Side-chain changes in a nanobody against a metallophosphoesterase family protein

The target was a metallophosphoesterase family protein from Eubacteriales, possibly a single domain of it.

Target sequence: MRLGVISDTHGVLRDEVIEKLKGCDYIIHAGDVGGKEIIDKLEGITKTFVVRGNNDKDQWGLTLPEYKEIEMDEVLIYFVHNKADIPKDLKEVDLVIYGHSHKFSNEKIDNIVYLNYMI

Starting nanobody, numbered sequentially along the chain: QVQLVESGGGLVQTGGSLRLSCAASGRLDDNDAIGWFRQAPGKEREFVSSIRFRLDRLFYANSVKGRFTISRDNAKNTVYLQMNSLKAEDTAVYYCAAKVNSKVYDSDPSSFDYWGQGTQVTVSS

A model of the two together, with the target as the first chain:
């Protein structure tokens, strides 16, 4: 199973990013999308899960969940836009994905992998 | 191909308890989930709780954590929602739903394939 992780598109989705996401089974967008058309394009590739970022304040953006939990096979994934909004009592979570900082990081703390990904 | 029948709704006082049942007919396996959703008048249907069968993994909305407990009886093909410390804001039609044959689970109601008819829960003071 191949998972594409993206965040902070801010209304721009370049063709080279689309090409890199082809072949993913699922896509997670960790917020600051910049409009529904971005998600529509990602859904054209594969099923996409999305959370609301700080700048997703339009009528459509306000319909987005602030966080999500997703189980892929036996892996429990929690994703949220801001690192500060990650709960301290994450039960059984294997992977946390967040955005906002625009810096890549990959950390393992107490058997939980924390992944921050940037475009 | 899966039929779901809810039962156990009714009228109850604030602070009271109810147990909802969701009897499933049809085949359910480890890649399936049963969830509870609710809809109050004038509001969108919202997630309450669910169980993913592979690891019996349990999910709860923040508004019900510590008050509601979901459980499963495999022999009866039935899922239960024990609702304790009920509040007026818990008043809604409660729906049982099933997600089948999926490698990925989430709590979005649009991802659930089969729905029951709903059972009314009314919490009064």
């Amino acid at each position: 199973m191949r998972l594409g992780v993206i965040s902070d598109t801010h209304g721009v989705l370049r063709d080279e990013v689309i090409e890199k996401l082809k072949g993913c089974d699922y896509i997670i967008h960790a917020g600051d999308v910049g409009g529904k058309e971005i998600i529509d394009k990602l859904e054209g590739i594969t099923k996409t899960f999305v959370v609301r970022g700080n700048n997703d304040k339009d009528q459509w953006g306000l319909t987005l969940p602030e966080y999500k939990e997703i189980e892929m096979d036996e892996v429990l994934i929690y994703f949220v836009h801001n690192k500060a909004d990650i709960p301290k009592d994450l039960k059984e979570v294997d992977l946390v994905i967040y955005g906002h900082s625009h810096k890549f990081s990959n950390e393992k703390i107490d058997n939980i992998v924390y992944l921050n990904y940037m475009i | 191909q899966v039929q779901l029948v809810e039962s156990g709704g009714g009228l109850v006082q604030t602070g009271g308890s109810l147990r909802l049942s969701c009897a499933a007919s049809g085949r359910l396996d480890d890649n399936d989930a049963i969830g509870w959703f609710r809809q109050a008048p004038g509001k969108e249907r919202e997630f309450v709780s669910s169980i993913r069968f592979r690891l019996d993994r349990l999910f709860y909305a923040n508004s019900v954590k510590g008050r509601f407990t979901i459980s499963r009886d495999n022999a009866k093909n039935t899922v239960y929602l024990q609702m304790n410390s009920l509040k007026a804001e818990d008043t809604a039609v409660y729906y049982c739903a099933a997600k089948v044959n999926s490698k990925v689970y989430d709590s979005d109601p649009s991802s659930f394939d089969y729905w029951g008819q709903g059972t009314q829960v009314t919490v009064s003071s």

All structures and binding effects described here were predicted by computation, and none was measured.

The first mutant, R52P+F59Y+D106M, had much lower predicted affinity than the starting design. In CDR2, Arg52 had formed a salt bridge with target Glu71 and Phe59 had packed against target Leu76, while Asp106 in CDR3 had touched target Phe49. The mutant could not be placed reliably, although proline necessarily removed the bridging charge and may have strained the backbone.

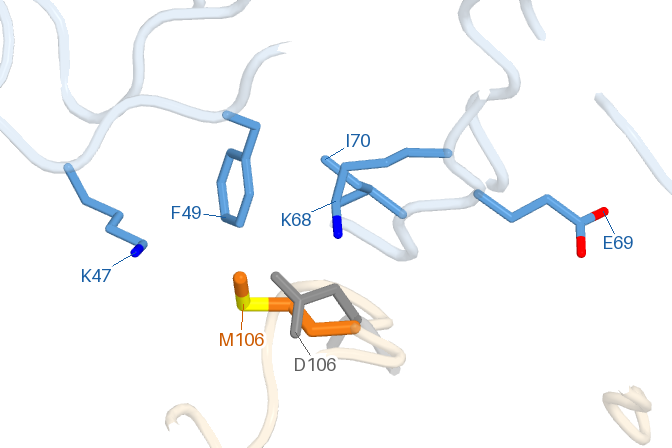
D106M overlaid on the starting pose near target Phe49, Lys68 and Ile70, with the old side chain gray, the new one orange and target residues blue. These views use one predicted model apiece and draw its polar contacts as dashes; the description keeps to bonds found in a majority of the models.

R57W+Y105F was computed to be unfavorable. Arg57 in CDR2 had paired with target Glu71 and Glu92, which neutral tryptophan cannot do. Tyr105 in CDR3 had bonded to Glu71 backbone to backbone, an interaction needing no hydroxyl. The lost charge was the likelier cause, but no dependable pose emerged.

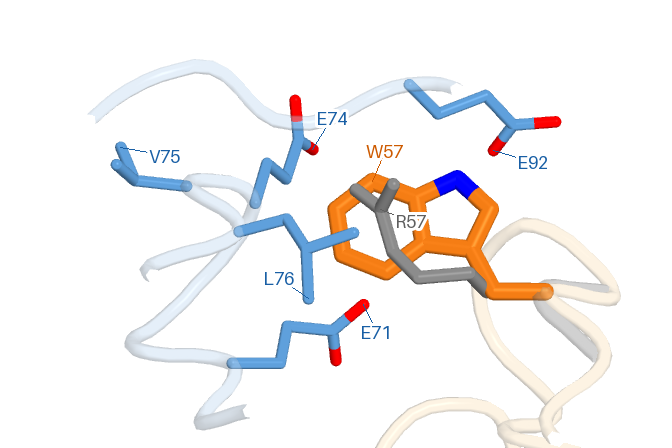
R57W overlaid on the starting pose near target Glu71, Leu76 and Glu92.

Predicted affinity was also lower for R54Y+V104Y+Y105I. Tyr54 in CDR2 added a hydrogen bond to target Glu74, and Ile105 kept the backbone bond. Tyr104 in CDR3 retained valine's contacts with target Tyr26, Phe49 and Met72 and reached Lys47 and Ile70 too. However, binder Arg57 lost target Glu92 and binder Asp106 left target Phe49, perhaps outweighing those gains.

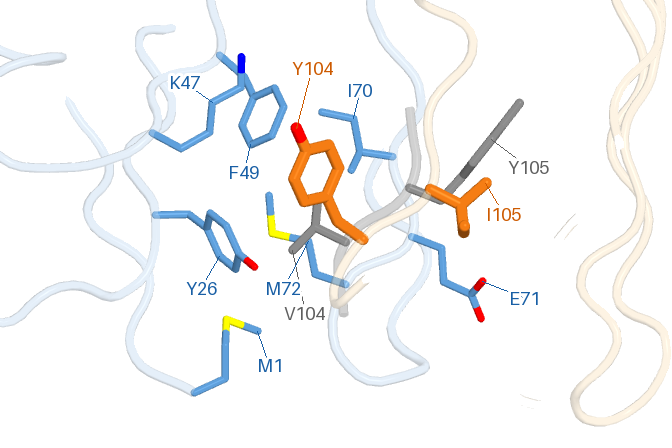
V104Y and Y105I near target Tyr26, Phe49, Glu71 and Met72.

V104I+D106N likewise gave lower predicted affinity. It enlarged one CDR3 side chain and neutralized another, both beside target Phe49. With the mutant's placement uncertain, contacts could not explain the result.

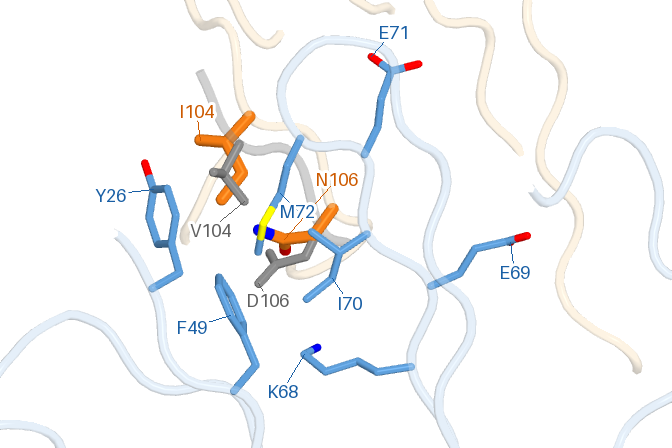
V104I and D106N near target Tyr26, Phe49 and Met72.

R57K+K103R was computed to be strongly unfavorable despite preserving both charges. Lysine lacks the broad guanidinium group with which Arg57 had engaged two target glutamates, while Lys103 in CDR3 had bonded to target Asp73 through the backbone. No reliable complex was obtained to distinguish the effects.

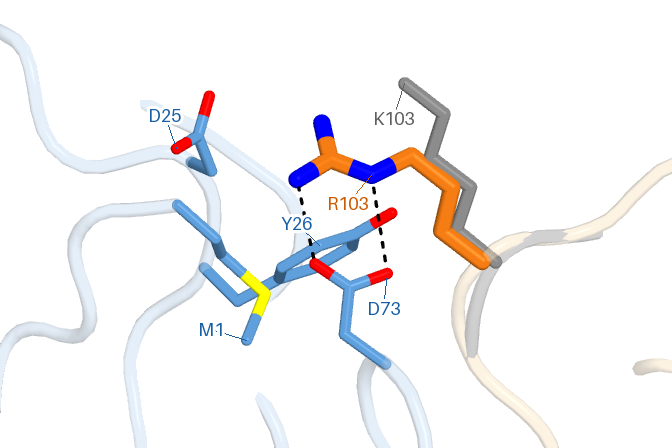
K103R near target Met1, Tyr26 and Asp73.

With D32S+D106Y, predicted affinity was higher, and this mutant became the working design. Position 32 in CDR1 made no stable target contact before or after. Tyr106 lay against target Lys47 as well as Phe49, surfaces suited to an aromatic ring. Binder Val104 traded target Phe49 for Met1, and binder Asp108 gained a salt bridge with target Lys68. The added contacts plausibly helped, though neither change was tested alone.

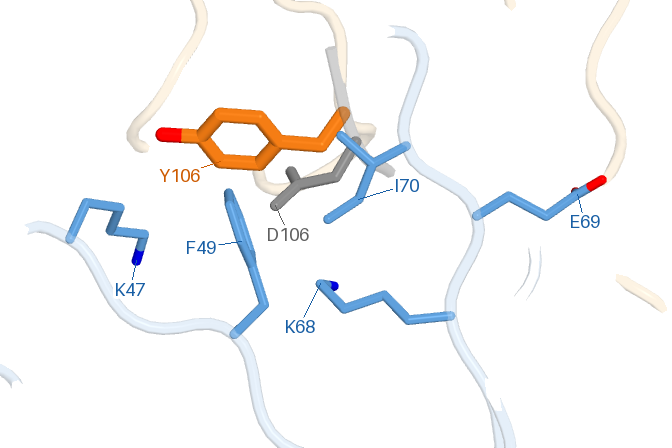
D106Y near target Lys47, Phe49 and Lys68.

R52F+Y106D lowered predicted affinity relative to that working design. Phe52 still packed on target Glu71 but could not form a salt bridge, and Asp106 touched only target Phe49. Binder Arg54 and Asp108 also lost their bridges to target Glu74 and Lys68, suggesting a broader loss of charge pairing.

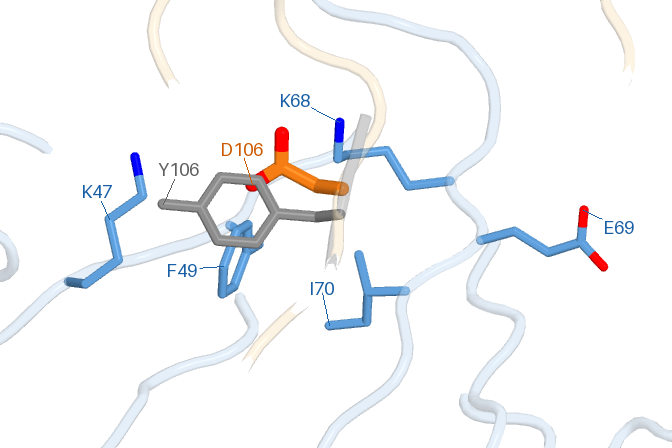
Y106D near target Lys47, Phe49 and Lys68.

L55Q+Y106D+S107N was computed to be favorable and became the working design. In CDR2, Leu55 had only grazed target Glu74, whereas the glutamine amide hydrogen-bonded to it. This time Asp106 formed a salt bridge with target Lys68, and binder Arg57 and Tyr105 gained packing on target Glu71. Position 107 in CDR3 remained without a steady contact. The value of aspartate at 106 apparently depended on the changes accompanying it.

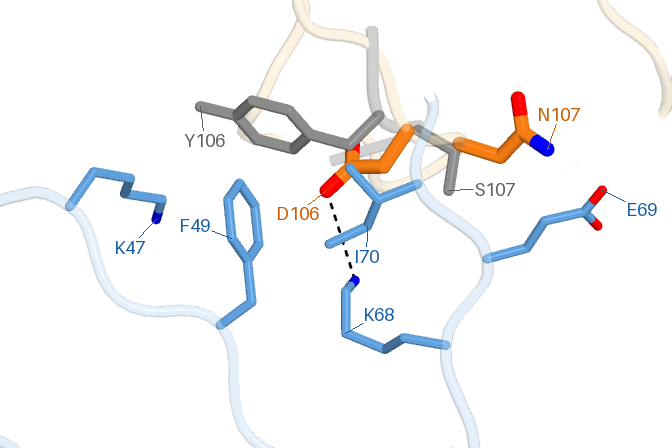
Y106D and S107N near target Phe49, Lys68 and Ile70.

Predicted affinity fell sharply with R52H+Q55N+Y105R. Two of the replaced residues had packed on target Glu71, Arg52 also pairing with its charge, and asparagine shortened the side chain that had reached target Glu74. The modelled complex was too uncertain to show which mattered.

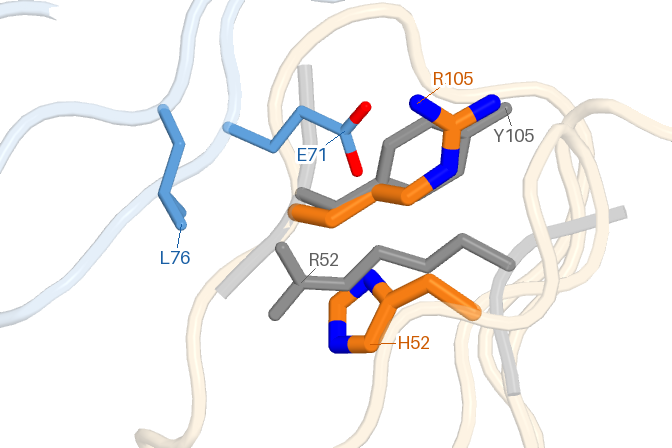
Y105R and R52H near target Glu71 and Leu76.

R57K+D106N had lower predicted affinity. Lys57 kept the salt bridge with target Glu71 and bonded to the backbone of Glu74, but gave up Glu92 and Leu76. Asn106 rested against target Ile70 instead of pairing with Lys68. These conservative changes each removed a salt bridge, a likely source of the decline.

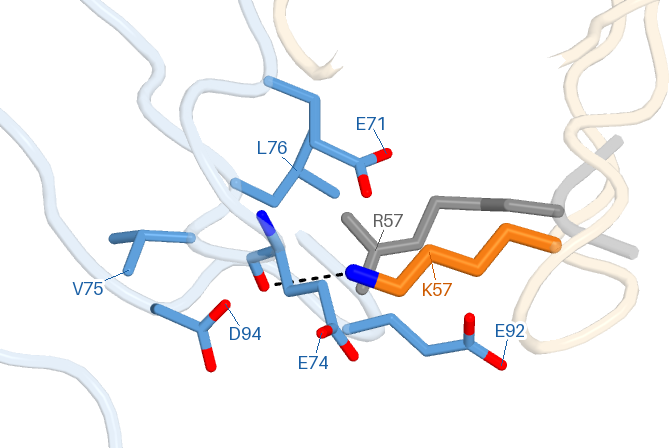
R57K near target Glu71, Glu74, Leu76 and Glu92.

K103W+Y105R+D106Q was computed to be highly unfavorable. It altered both CDR3 residues whose backbones had bonded to target Asp73 and Glu71, and removed the charge facing target Lys68. The mutant had no trustworthy pose, so the cause stayed unresolved.

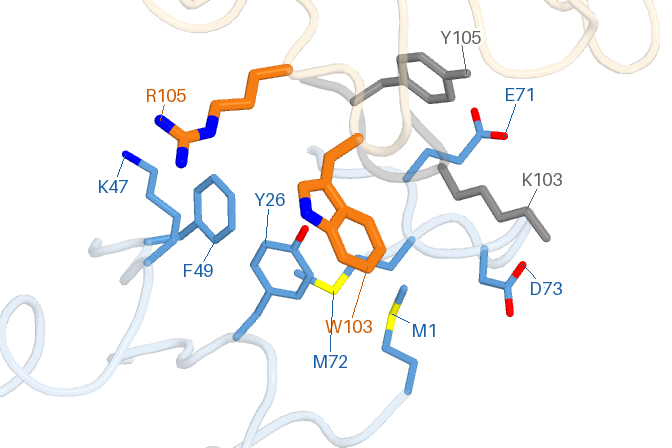
K103W and Y105R overlaid on the working design's pose near target Glu71, Met72 and Asp73.

For Q55R+K103L, predicted affinity was lower. Arg55 turned the hydrogen bond with target Glu74 into a salt bridge, and Leu103 kept the backbone bond to target Asp73 but no longer packed against it. Binder Arg57 and Tyr105 lost packing on target Glu71. The new charge pair, along with a hydrogen bond from framework Asn62 to target Tyr67, seemingly did not compensate.

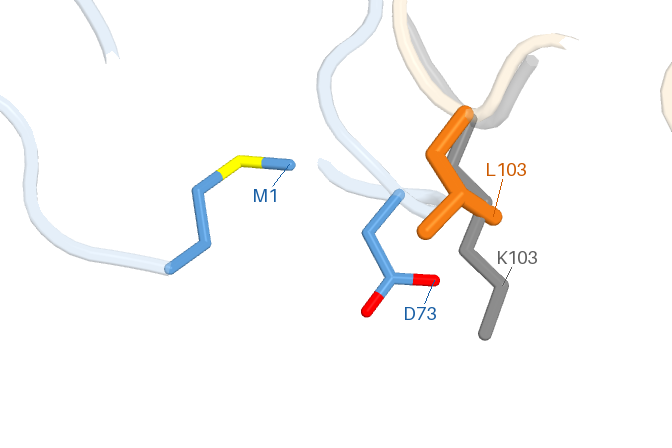
K103L near target Met1 and Asp73.

R57D+D106S gave far lower predicted affinity. Aspartate put a negative charge where arginine had paired with target Glu71 and Glu92, and serine could not form the salt bridge with target Lys68. Repulsion was plausible, although no binding mode could be assigned with confidence.

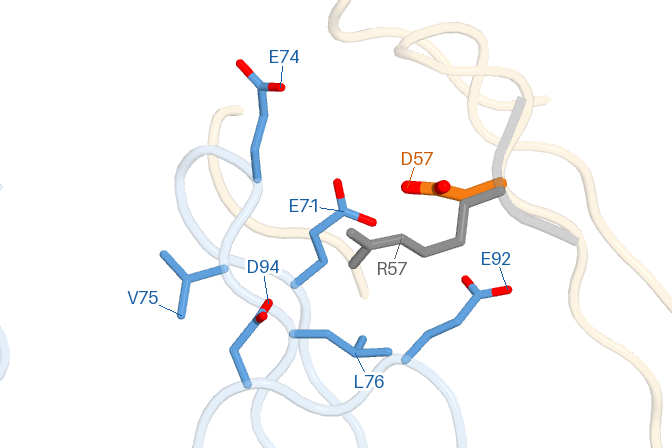
R57D overlaid on the working design's pose near target Glu71, Glu92 and Asp94.

R52F+Q55K+Y105H raised predicted affinity and was carried forward as the working design. Phe52 packed on target Glu71 without arginine's salt bridge, Lys55 packed on target Glu74 in place of glutamine's hydrogen bond, and His105 kept only the backbone bond to Glu71. The gains appeared elsewhere. Binder Arg57 added a salt bridge with target Asp94 and a bond to the backbone of Glu92, while binder Arg54 lost its bridge to target Glu74 but packed on Asp73. Since R52F had also appeared in an unfavorable mutant, the benefit may have come from the combination letting these arginines settle differently.

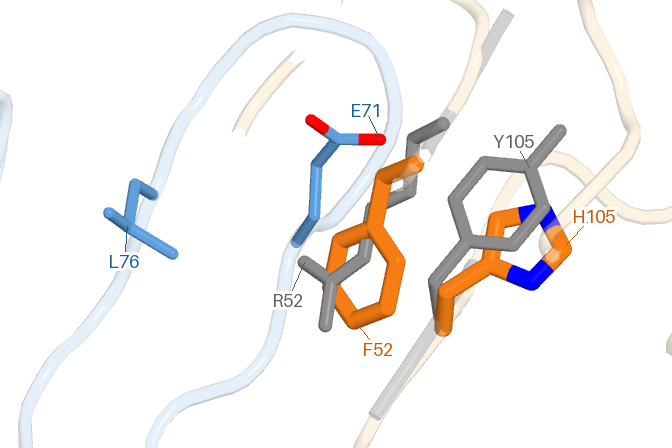
Y105H and R52F near target Glu71 and Leu76.

R54E+R57T+D106E was computed to be very unfavorable. Glu54 lost arginine's hold on target Asp73 and Glu74, and Thr57 replaced an extensive network with a hydrogen bond to target Glu71. Glu106 still paired with target Lys68, but the nanobody shifted and its Lys103 lost target Asp73. Stripping positive charge from a loop facing so many carboxylates probably drove the loss.

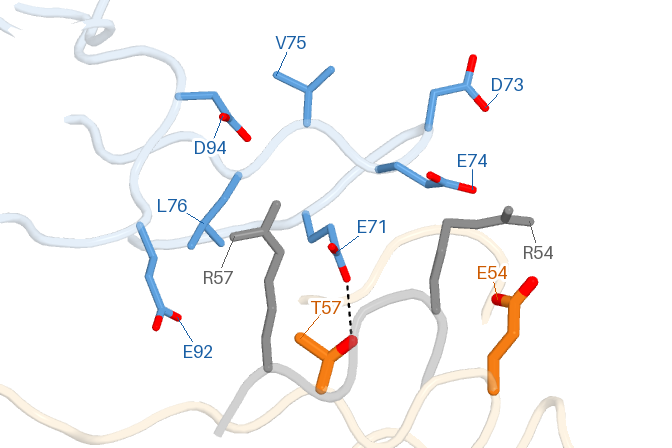
R57T and R54E near target Glu71, Asp73, Glu74, Glu92 and Asp94.

Predicted affinity was again much lower with R54I+R57L+H105R. Hydrophobic residues replaced both arginines that had paired with the target's acidic patch, and an arginine at 105 evidently did not make up for them. This reading rested on the old contacts, since the new pose was unreliable.

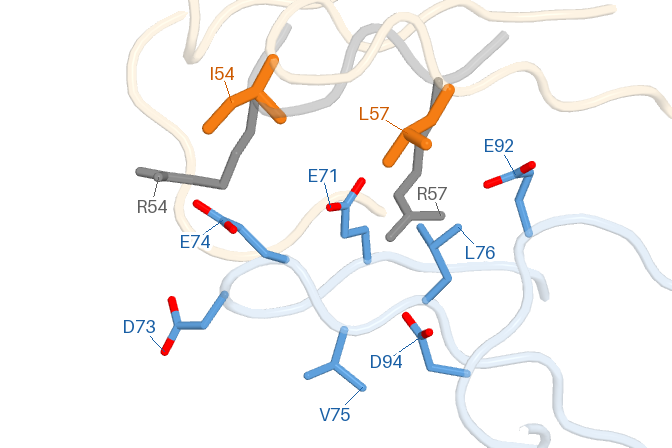
R57L and R54I near target Glu71, Asp73, Glu92 and Asp94.

F52R+K55L+R57L produced a large drop in predicted affinity. Arg52 regained its salt bridge with target Glu71, binder Arg54 joined it there, and Leu55 packed on target Glu74. Leu57, however, touched only Glu71, leaving target Leu76, Glu92 and Asp94 behind, and binder Lys103 lost target Asp73. Extra charge at Glu71 apparently could not replace the reach of Arg57.

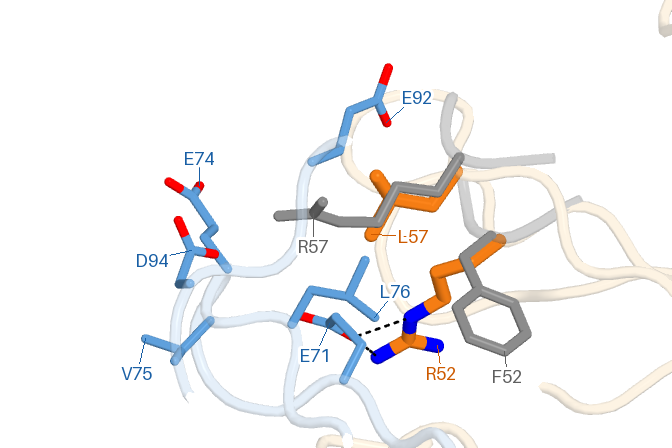
R57L and F52R near target Glu71, Leu76, Glu92 and Asp94.

The best design overall was the one reached with R52F+Q55K+Y105H. It differed from the start by D32S+R52F+L55K+Y105H+S107N, with a confidently modelled interface and far higher predicted affinity.

Final sequence: QVQLVESGGGLVQTGGSLRLSCAASGRLDDNSAIGWFRQAPGKEREFVSSIFFRKDRLFYANSVKGRFTISRDNAKNTVYLQMNSLKAEDTAVYYCAAKVNSKVHDNDPSSFDYWGQGTQVTVSS

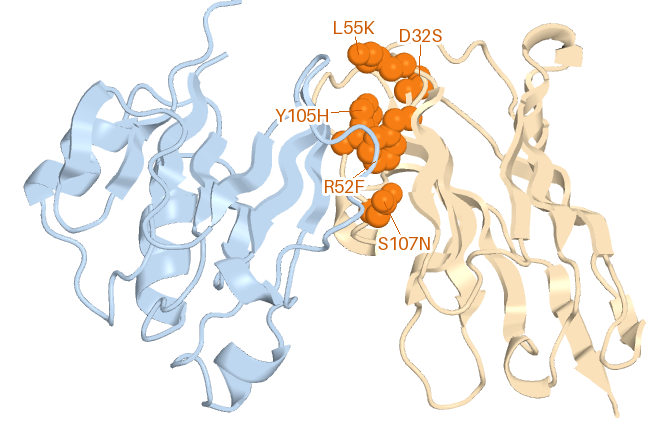
The final complex, with the target pale blue, the binder pale orange and the side chains that differ from the start as orange spheres.

The predictions favored a positively charged CDR2 facing the target's acidic residues. Binder Arg57 was central, pairing with target Glu71, Glu92 and Asp94, and every mutant that replaced it was unfavorable, even with lysine, although it was never changed alone. Binder Arg54 paired with target Asp73 and Lys55 lay against target Glu74. Aromatic rings at binder positions 52 and 59 covered target Glu71 and, respectively, Glu69 and Leu76.

In CDR3, the predictions favored backbone hydrogen bonds from Lys103 and His105 to target Asp73 and Glu71, a compact hydrophobic Val104 against target Met1, Tyr26, Phe49 and Met72, and Asp106 paired with target Lys68, though tyrosine at 106 also served in an earlier design. They weighed against combinations with acidic or uncharged residues at 54 or 57, larger side chains at 104, or arginine at 105, and against adding a local contact at the expense of the network around Arg57.